Client: What surface of the target does this minibinder cover?

Consultant: The target is a DUF1499 domain-containing protein from Endozoicomonas. Helices 2 and 3 of the 65-residue binder cover two loops rich in aromatic side chains, along with neighbouring strand and helix residues that include arginines. Every structure and binding effect here is predicted, and none is measured.

Client: The target sequence is: MSTKIRHLLVLTSLLLTPLLSQANTDGLPCPESPNCVSSLVEGQQFIAPFMFKESDKAKIHDILVNALEKSSNIDISGSNGHIIHAVRTSQLFKFEDDIILLINGDGRVDVKSASRVGYYDFGANRRQIESLRQRLKAELVE

The starting binder is: MSDFQKQILAEARAAKTQEEFNAVQERGKPLVEQQKKLGLTDADLFNYNDLVKMQWLIGQEERAQ

Here is the predicted structure of the unmutated complex.
Amino acid sequence: MSTKIRHLLVLTSLLLTPLLSQANTDGLPCPESPNCVSSLVEGQQFIAPFMFKESDKAKIHDILVNALEKSSNIDISGSNGHIIHAVRTSQLFKFEDDIILLINGDGRVDVKSASRVGYYDFGANRRQIESLRQRLKAELVE
Amino acid sequence: MSDFQKQILAEARAAKTQEEFNAVQERGKPLVEQQKKLGLTDADLFNYNDLVKMQWLIGQEERAQ
Repeated sequence: MSTKIRHLLVLTSLLLTPLLSQANTDGLPCPESPNCVSSLVEGQQFIAPFMFKESDKAKIHDILVNALEKSSNIDISGSNGHIIHAVRTSQLFKFEDDIILLINGDGRVDVKSASRVGYYDFGANRRQIESLRQRLKAELVE
Repeated sequence: MSDFQKQILAEARAAKTQEEFNAVQERGKPLVEQQKKLGLTDADLFNYNDLVKMQWLIGQEERAQ
């Protein structure tokens, strides 16, 4: 009887995806739940933005897409010239975390990573962004 | 596996509201931190949390029947 579970997960994913496609900064602050990190909040949910050596938005976009696509559990659900929305899927039960990247015109990329389900993520969203930072290390100033 | 982990999974399955689920994760939080000192890897923690979340969703589905 896995059909109900698949339907529940699919419906949850579909309902969240259209809201994030608006492609502005409204989606970058974290809610109060601890399963979120963002470069646009302060305190325990804060995570540093990416600071690129490159300043060209189109080149930064391609670098980010290439880095995200190297992970088999990450799919890009939408992108334009300055916002990328990717979804990370867990191995066992396919729970989804949203990764939002906002490409600014000065080499700064603001980030958010947040789980769709649960409350405590035990550092998973932070580890995901720091793993991406490590992969990007040669491209970043810091 | 451990009796504590089995208890947390059962509690997650029984949780009826977000507030109850948050409380289950609160109760599990100190053990997770202690077990990290005893060798629980990040991958083990990620899988444990997946199991906890899945139990909660299964319980919701069972009650919705």

How do they meet?

Consultant: Binder helix 2 lies mainly along the target's Y119, Y120 and F122. Helix 3 runs from the target's R127 and F122 across to L92, F93 and F95. Each variant is built on, and compared with, the best design so far, called the reference.

Client: Does the binder swap D42Y favour binding or disfavour it?

Consultant: It strongly disfavours predicted binding. D42, on helix 3, forms a salt bridge with the target's R127, and with tyrosine there the binder cannot be placed reliably. An acid probably suits that positive neighbour better than a bulky neutral ring. D42 stays.

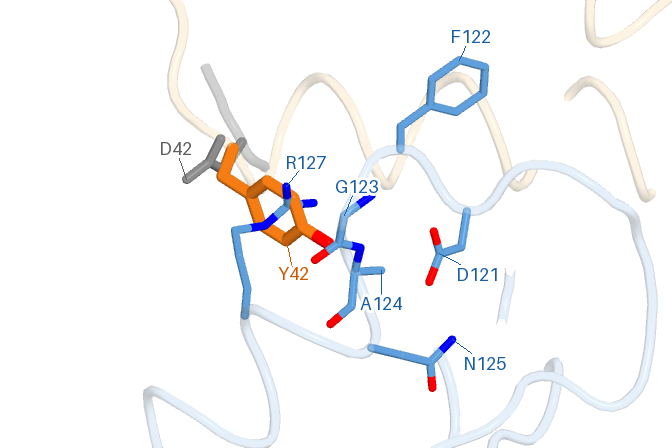
D42Y laid onto the reference pose near target F122, A124 and R127, with the old side chain gray, the new one orange and target residues blue. Throughout, dashed lines are the polar contacts of just the one model drawn; the text follows the consensus of the predictions, so the two can differ.

Client: Do N22H, E26H and K29E together reduce the binder's hold?

Consultant: Yes, the predicted hold is greatly reduced, so none is kept. In the reference's helix 2, N22 rests against the target's Y119, while E26 hydrogen-bonds to Y120 and K29 lies against that same tyrosine. The variant has no dependable bound arrangement, and the blame cannot be divided among the swaps.

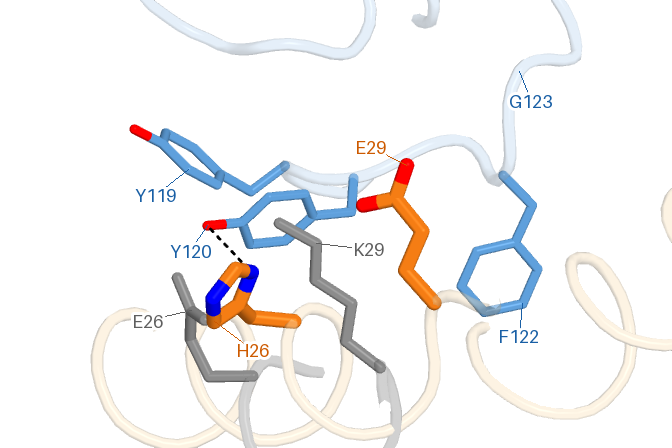
K29E and E26H beside target Y119, Y120 and F122.

Client: Does F46M improve binding?

Consultant: Yes, by a large predicted margin, and this becomes the reference. F46, on helix 3, touches the target's R88, S90 and A124. Methionine keeps only A124, while binder L51 gains contact with target L92. A rigid ring may fit poorly in this rather polar spot, despite touching more of it.

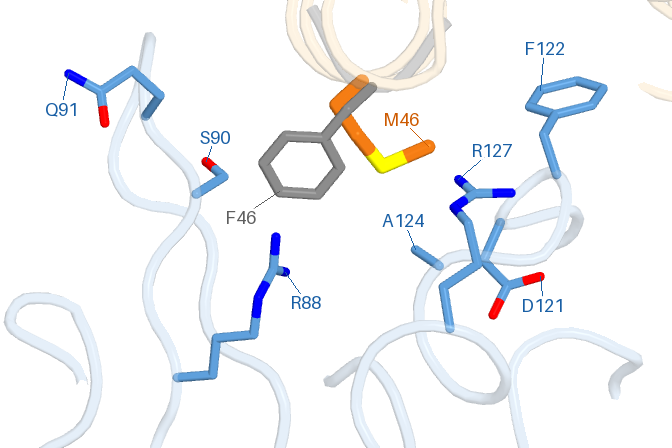
F46M among target R88, S90, A124 and R127.

Client: Tell me whether E26L leaves binding better or worse than the reference.

Consultant: Better, in the prediction, so L26 is carried forward with M46. This helix 2 position gives up its hydrogen bond to the target's Y120 and now nestles against both Y119 and Y120. Binder V32 also reaches target Y120, and binder Y48 meets F122, although F21 and K53 leave the target's G118. A nonpolar side chain plausibly suits the tyrosine rings better than a charge.

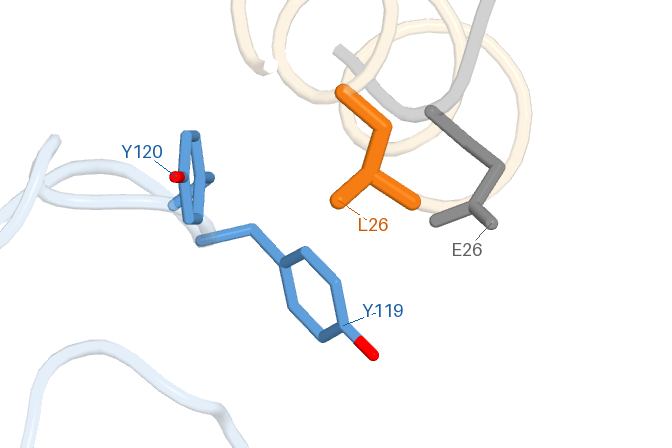
E26L beside target Y119 and Y120.

Client: Is the combination K29D, V32F and L51Q a gain in affinity?

Consultant: No, computed affinity falls sharply, and the reference stands. D29 adds a hydrogen bond to the target's Y120, but F32 loses that ring and Q51 loses target F93. Binder D42, M46 and Y48 also shed packing contacts. Poorer nonpolar coverage may outweigh the new bond, though no swap is isolated.

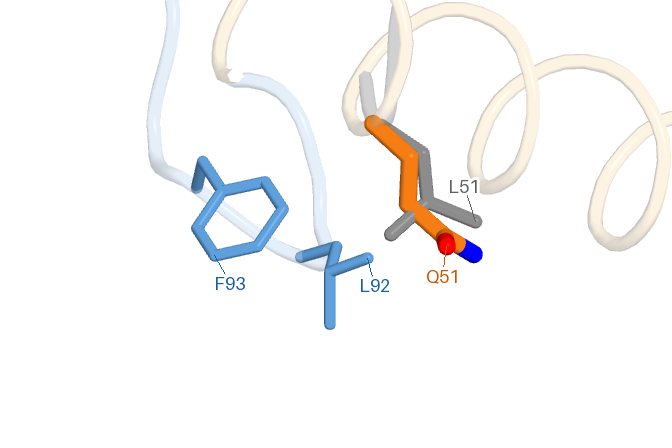
L51Q beside target L92 and F93.

Client: Any binding benefit from N49H?

Consultant: None. It's a predicted liability here and is not adopted. N49, on helix 3, hydrogen-bonds to the backbone of target Y120 and touches F122. Histidine touches D121 and F122 but drops the bond. That loss probably costs more than is recovered, even with a new hydrogen bond from binder Q35 to target R127.

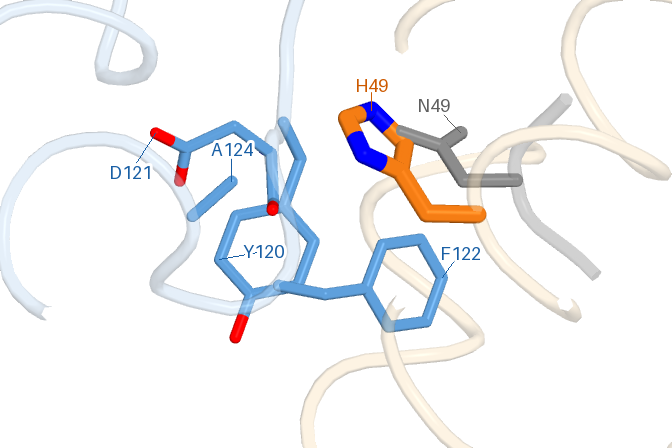
N49H near target Y120, D121 and F122.

Client: Does L45Q favour binding or disfavour it?

Consultant: It heavily disfavours modelled binding, so L45 stays. This helix 3 leucine sits against the target's F122, whereas glutamine hydrogen-bonds to R127 instead. Helix 2 also loses contacts with target Y119 and Y120. A polar bond seems a poor replacement for covering the phenylalanine ring.

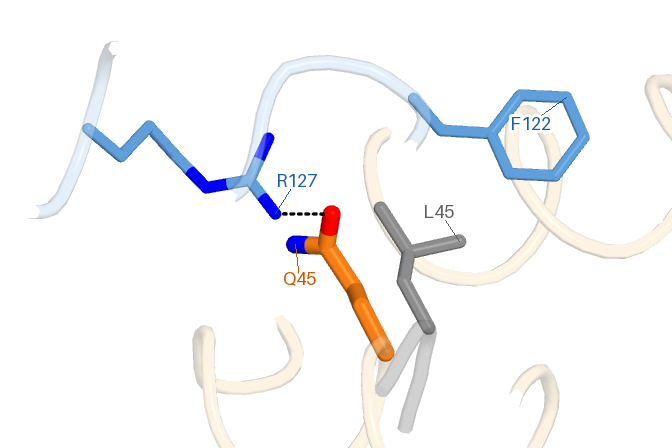
L45Q with target F122 and R127.

Client: Does L57M loosen the hold on the target?

Consultant: No, the expected hold is about the same. Either side chain on helix 3 leans on the target's F95, suggesting that both supply enough nonpolar surface. The reference keeps L57.

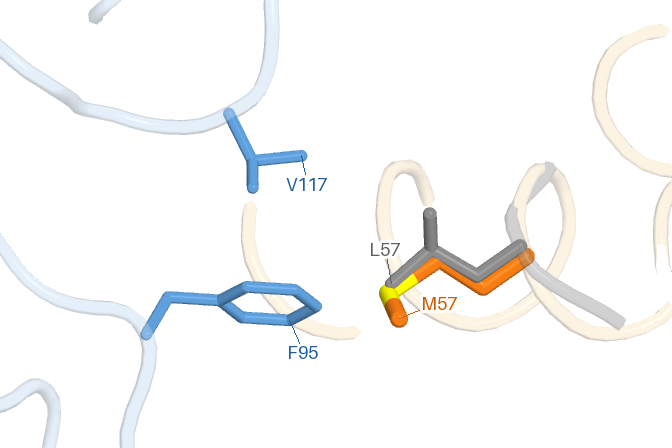
L57M near target F95 and V117.

Client: Do Q25W, D50S and K53I improve binding?

Consultant: No, they make predicted binding far worse and are discarded. In the reference, Q25 hydrogen-bonds to the backbone of target Y119 and Y120, D50 bonds to target S90 and the F93 backbone, and K53 lies along F95 and V117. No trustworthy pose emerges for the variant. Losing polar anchors is a plausible cause, but the individual effects are unknown.

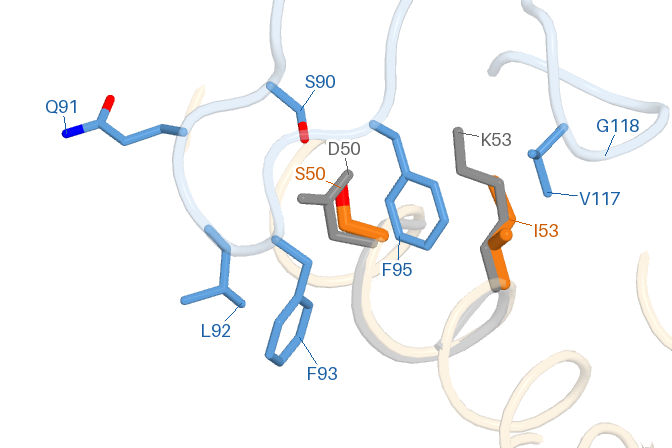
D50S and K53I laid onto the reference pose near target S90, F93, F95 and V117.

Client: Tell me whether Q25L, L51H and L57E leave binding better or worse.

Consultant: Far worse, as modelled, so the reference is unchanged. Leucine cannot make Q25's side-chain hydrogen bonds. The other swaps put polar groups where L51 meets target L92 and F93 and where L57 meets F95. Any of these could matter, and the variant's placement is too uncertain to tell.

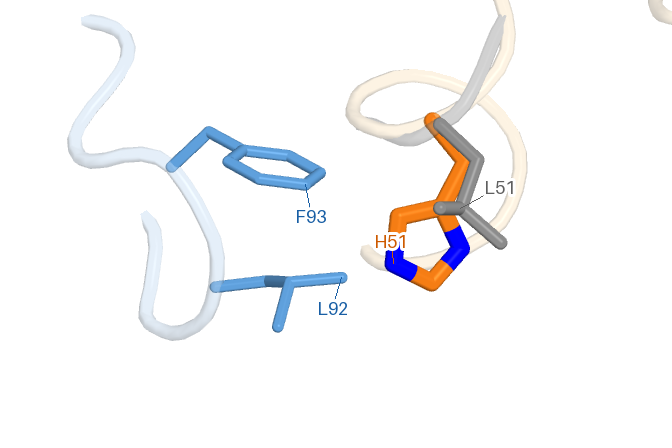
L51H laid onto the reference pose beside target L92 and F93.

Client: Is L26I a gain-of-affinity swap?

Consultant: No, it reduces predicted affinity, and leucine stays. Isoleucine still touches the target's Y119 and Y120. However, binder V32 loses Y120 and binder Y48 loses F122, while F21 and K53 return to target G118. Branching closer to the backbone may change how the helix settles.

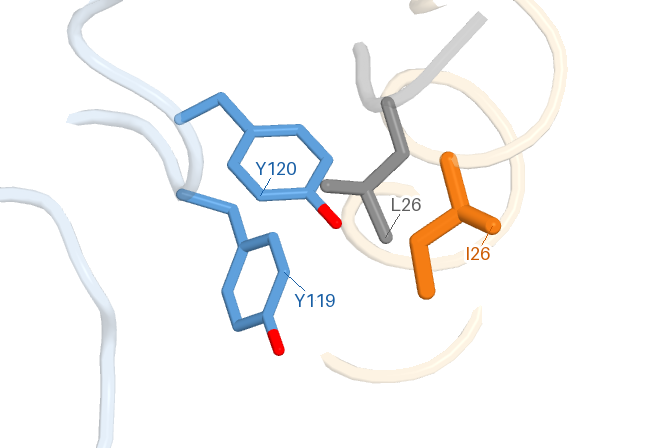
L26I against target Y119 and Y120.

Client: Any benefit from N22S, D50S and L51Y?

Consultant: None. Together they are a major predicted liability and are dropped. They shorten N22 beside the target's Y119, remove the D50 carboxylate that bonds to S90 and the F93 backbone, and enlarge L51 beside L92 and F93. The binder finds no convincing placement. D50S is shared with an earlier poor variant, which casts suspicion on it without isolating it.

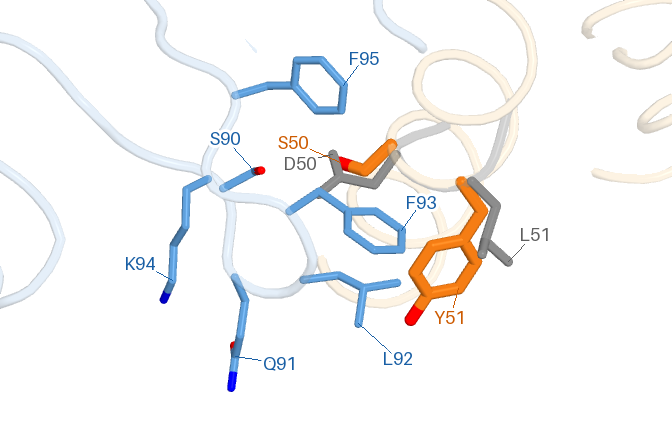
D50S and L51Y laid onto the reference pose near target S90, L92, F93 and F95.

Client: Does L45F favour binding or disfavour it?

Consultant: It strongly disfavours computed binding, so L45 remains. Leucine touches the target's F122, but phenylalanine makes no lasting contact, and helix 2 loses some packing against target Y119 and Y120. Taken with L45Q, this suggests that size and shape matter here as well as nonpolar character.

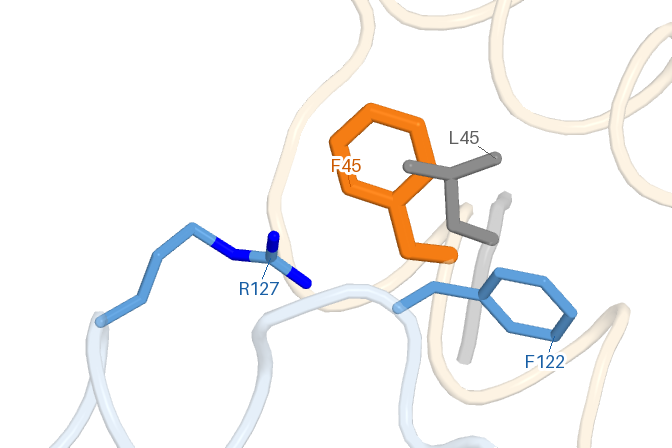
L45F with target F122 and R127.

Client: Do R27K, M46D and N49H weaken the hold?

Consultant: No, the predicted hold becomes firmer, and all three enter the reference. Where M46 touches the target's A124, D46 forms salt bridges with R88 and R127. Binder D42 gives up its own bridge to R127, L45 gains contact with that arginine, and V32 loses target Y120. H49 again trades a backbone bond for contact with target D121, and position 27 has no stable contact either way. Since N49H alone is unfavourable, charge pairing by D46 is the likeliest explanation, but no variant separates it out.

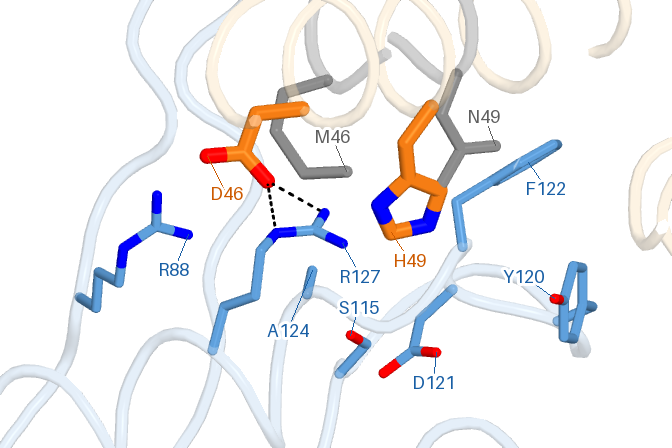
N49H and M46D among target R88, D121, F122 and R127.

Client: Do Y48F, H49W and L51E improve binding?

Consultant: No, modelled binding is much worse, and none is retained. F48 comes away from the target's F122, W49 keeps F122 but loses D121, and E51 keeps F93 but loses L92. The whole binder shifts, giving up contacts with target Y119, Y120 and R127. Added bulk at 49 or a charge beside the nonpolar loop could contribute.

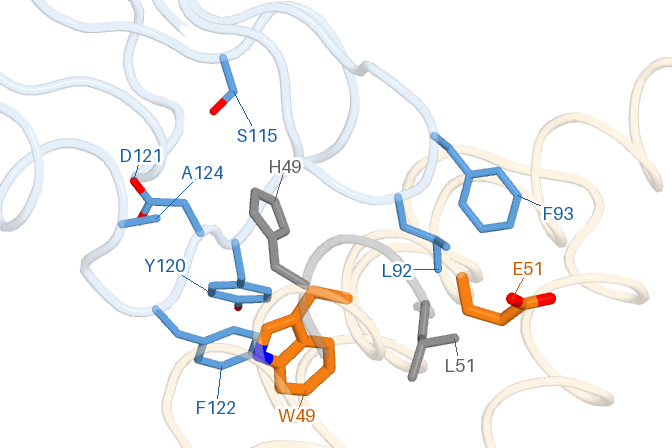
H49W and L51E near target L92, F93, D121 and F122.

Client: Tell me whether D42E leaves binding better or worse.

Consultant: Neither; predicted binding looks about equal. Both acids rest against the target's R127, so the extra length appears tolerated. The reference keeps D42.

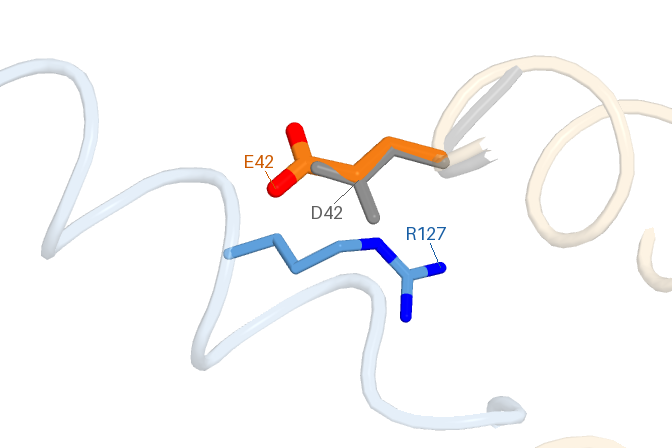
D42E beside target R127.

Client: Is N22D a gain-of-affinity swap?

Consultant: No, expected affinity drops steeply, and N22 stays. Both side chains touch the target's Y119 from helix 2, so the contacts do not explain the result. One possibility is the cost of partly shielding a charge from water beside the ring.

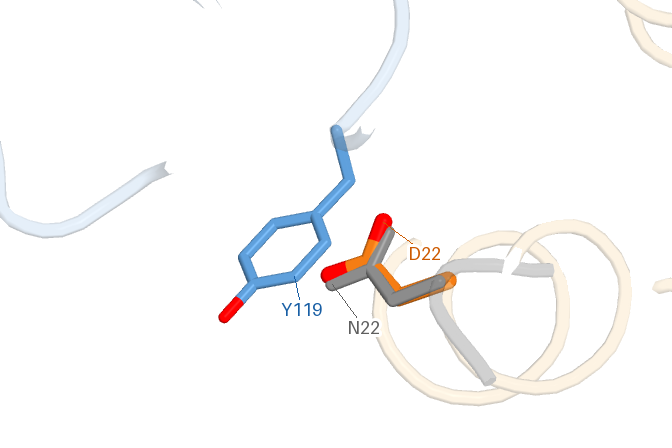
N22D beside target Y119.

Client: Which design comes out best overall?

Consultant: The one carrying E26L, R27K, F46D and N49H relative to the start. Its predicted binding is far better than the starting binder's, and its interface is modelled with confidence.

Its sequence is: MSDFQKQILAEARAAKTQEEFNAVQLKGKPLVEQQKKLGLTDADLDNYHDLVKMQWLIGQEERAQ

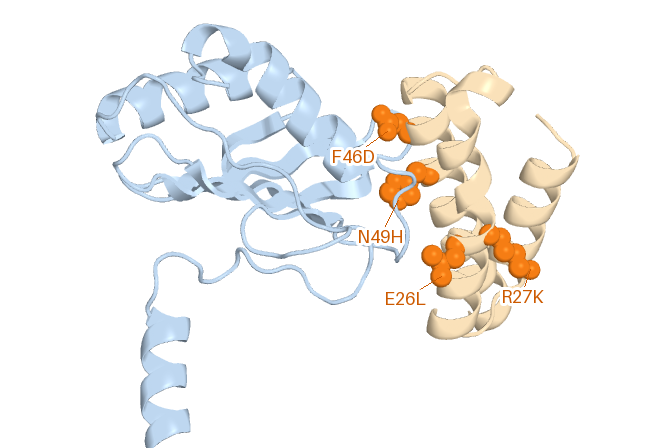
The whole final complex, with the target pale blue, the binder pale orange and side chains that differ from the start as orange spheres.

Client: What does this target want from a binder?

Consultant: The predictions favour well-fitted nonpolar side chains over its aromatic loops and acids beside its arginines. On the binder, that means leucine at 26 against target Y119 and Y120, neutral asparagine at 22, and leucine at 45. Either acid serves at 42. At 46, methionine is preferred to phenylalanine, and the best combination has aspartate there, pairing with target R88 and R127.

The favoured design also keeps L51 and M54 over the target's L92, F93 and F95 patch, with leucine or methionine acceptable at 57. Binder V32, Y48 and H49 cover target F122, although histidine is no gain by itself. Binder Q25 and D50 supply hydrogen bonds to the loop backbones; the case for them, as for L51, rests on combined swaps.

The predictions argue against tyrosine at 42, glutamine or phenylalanine at 45, isoleucine at 26 and aspartate at 22, and against combinations that strip the backbone bonds or put polar groups on the nonpolar patch.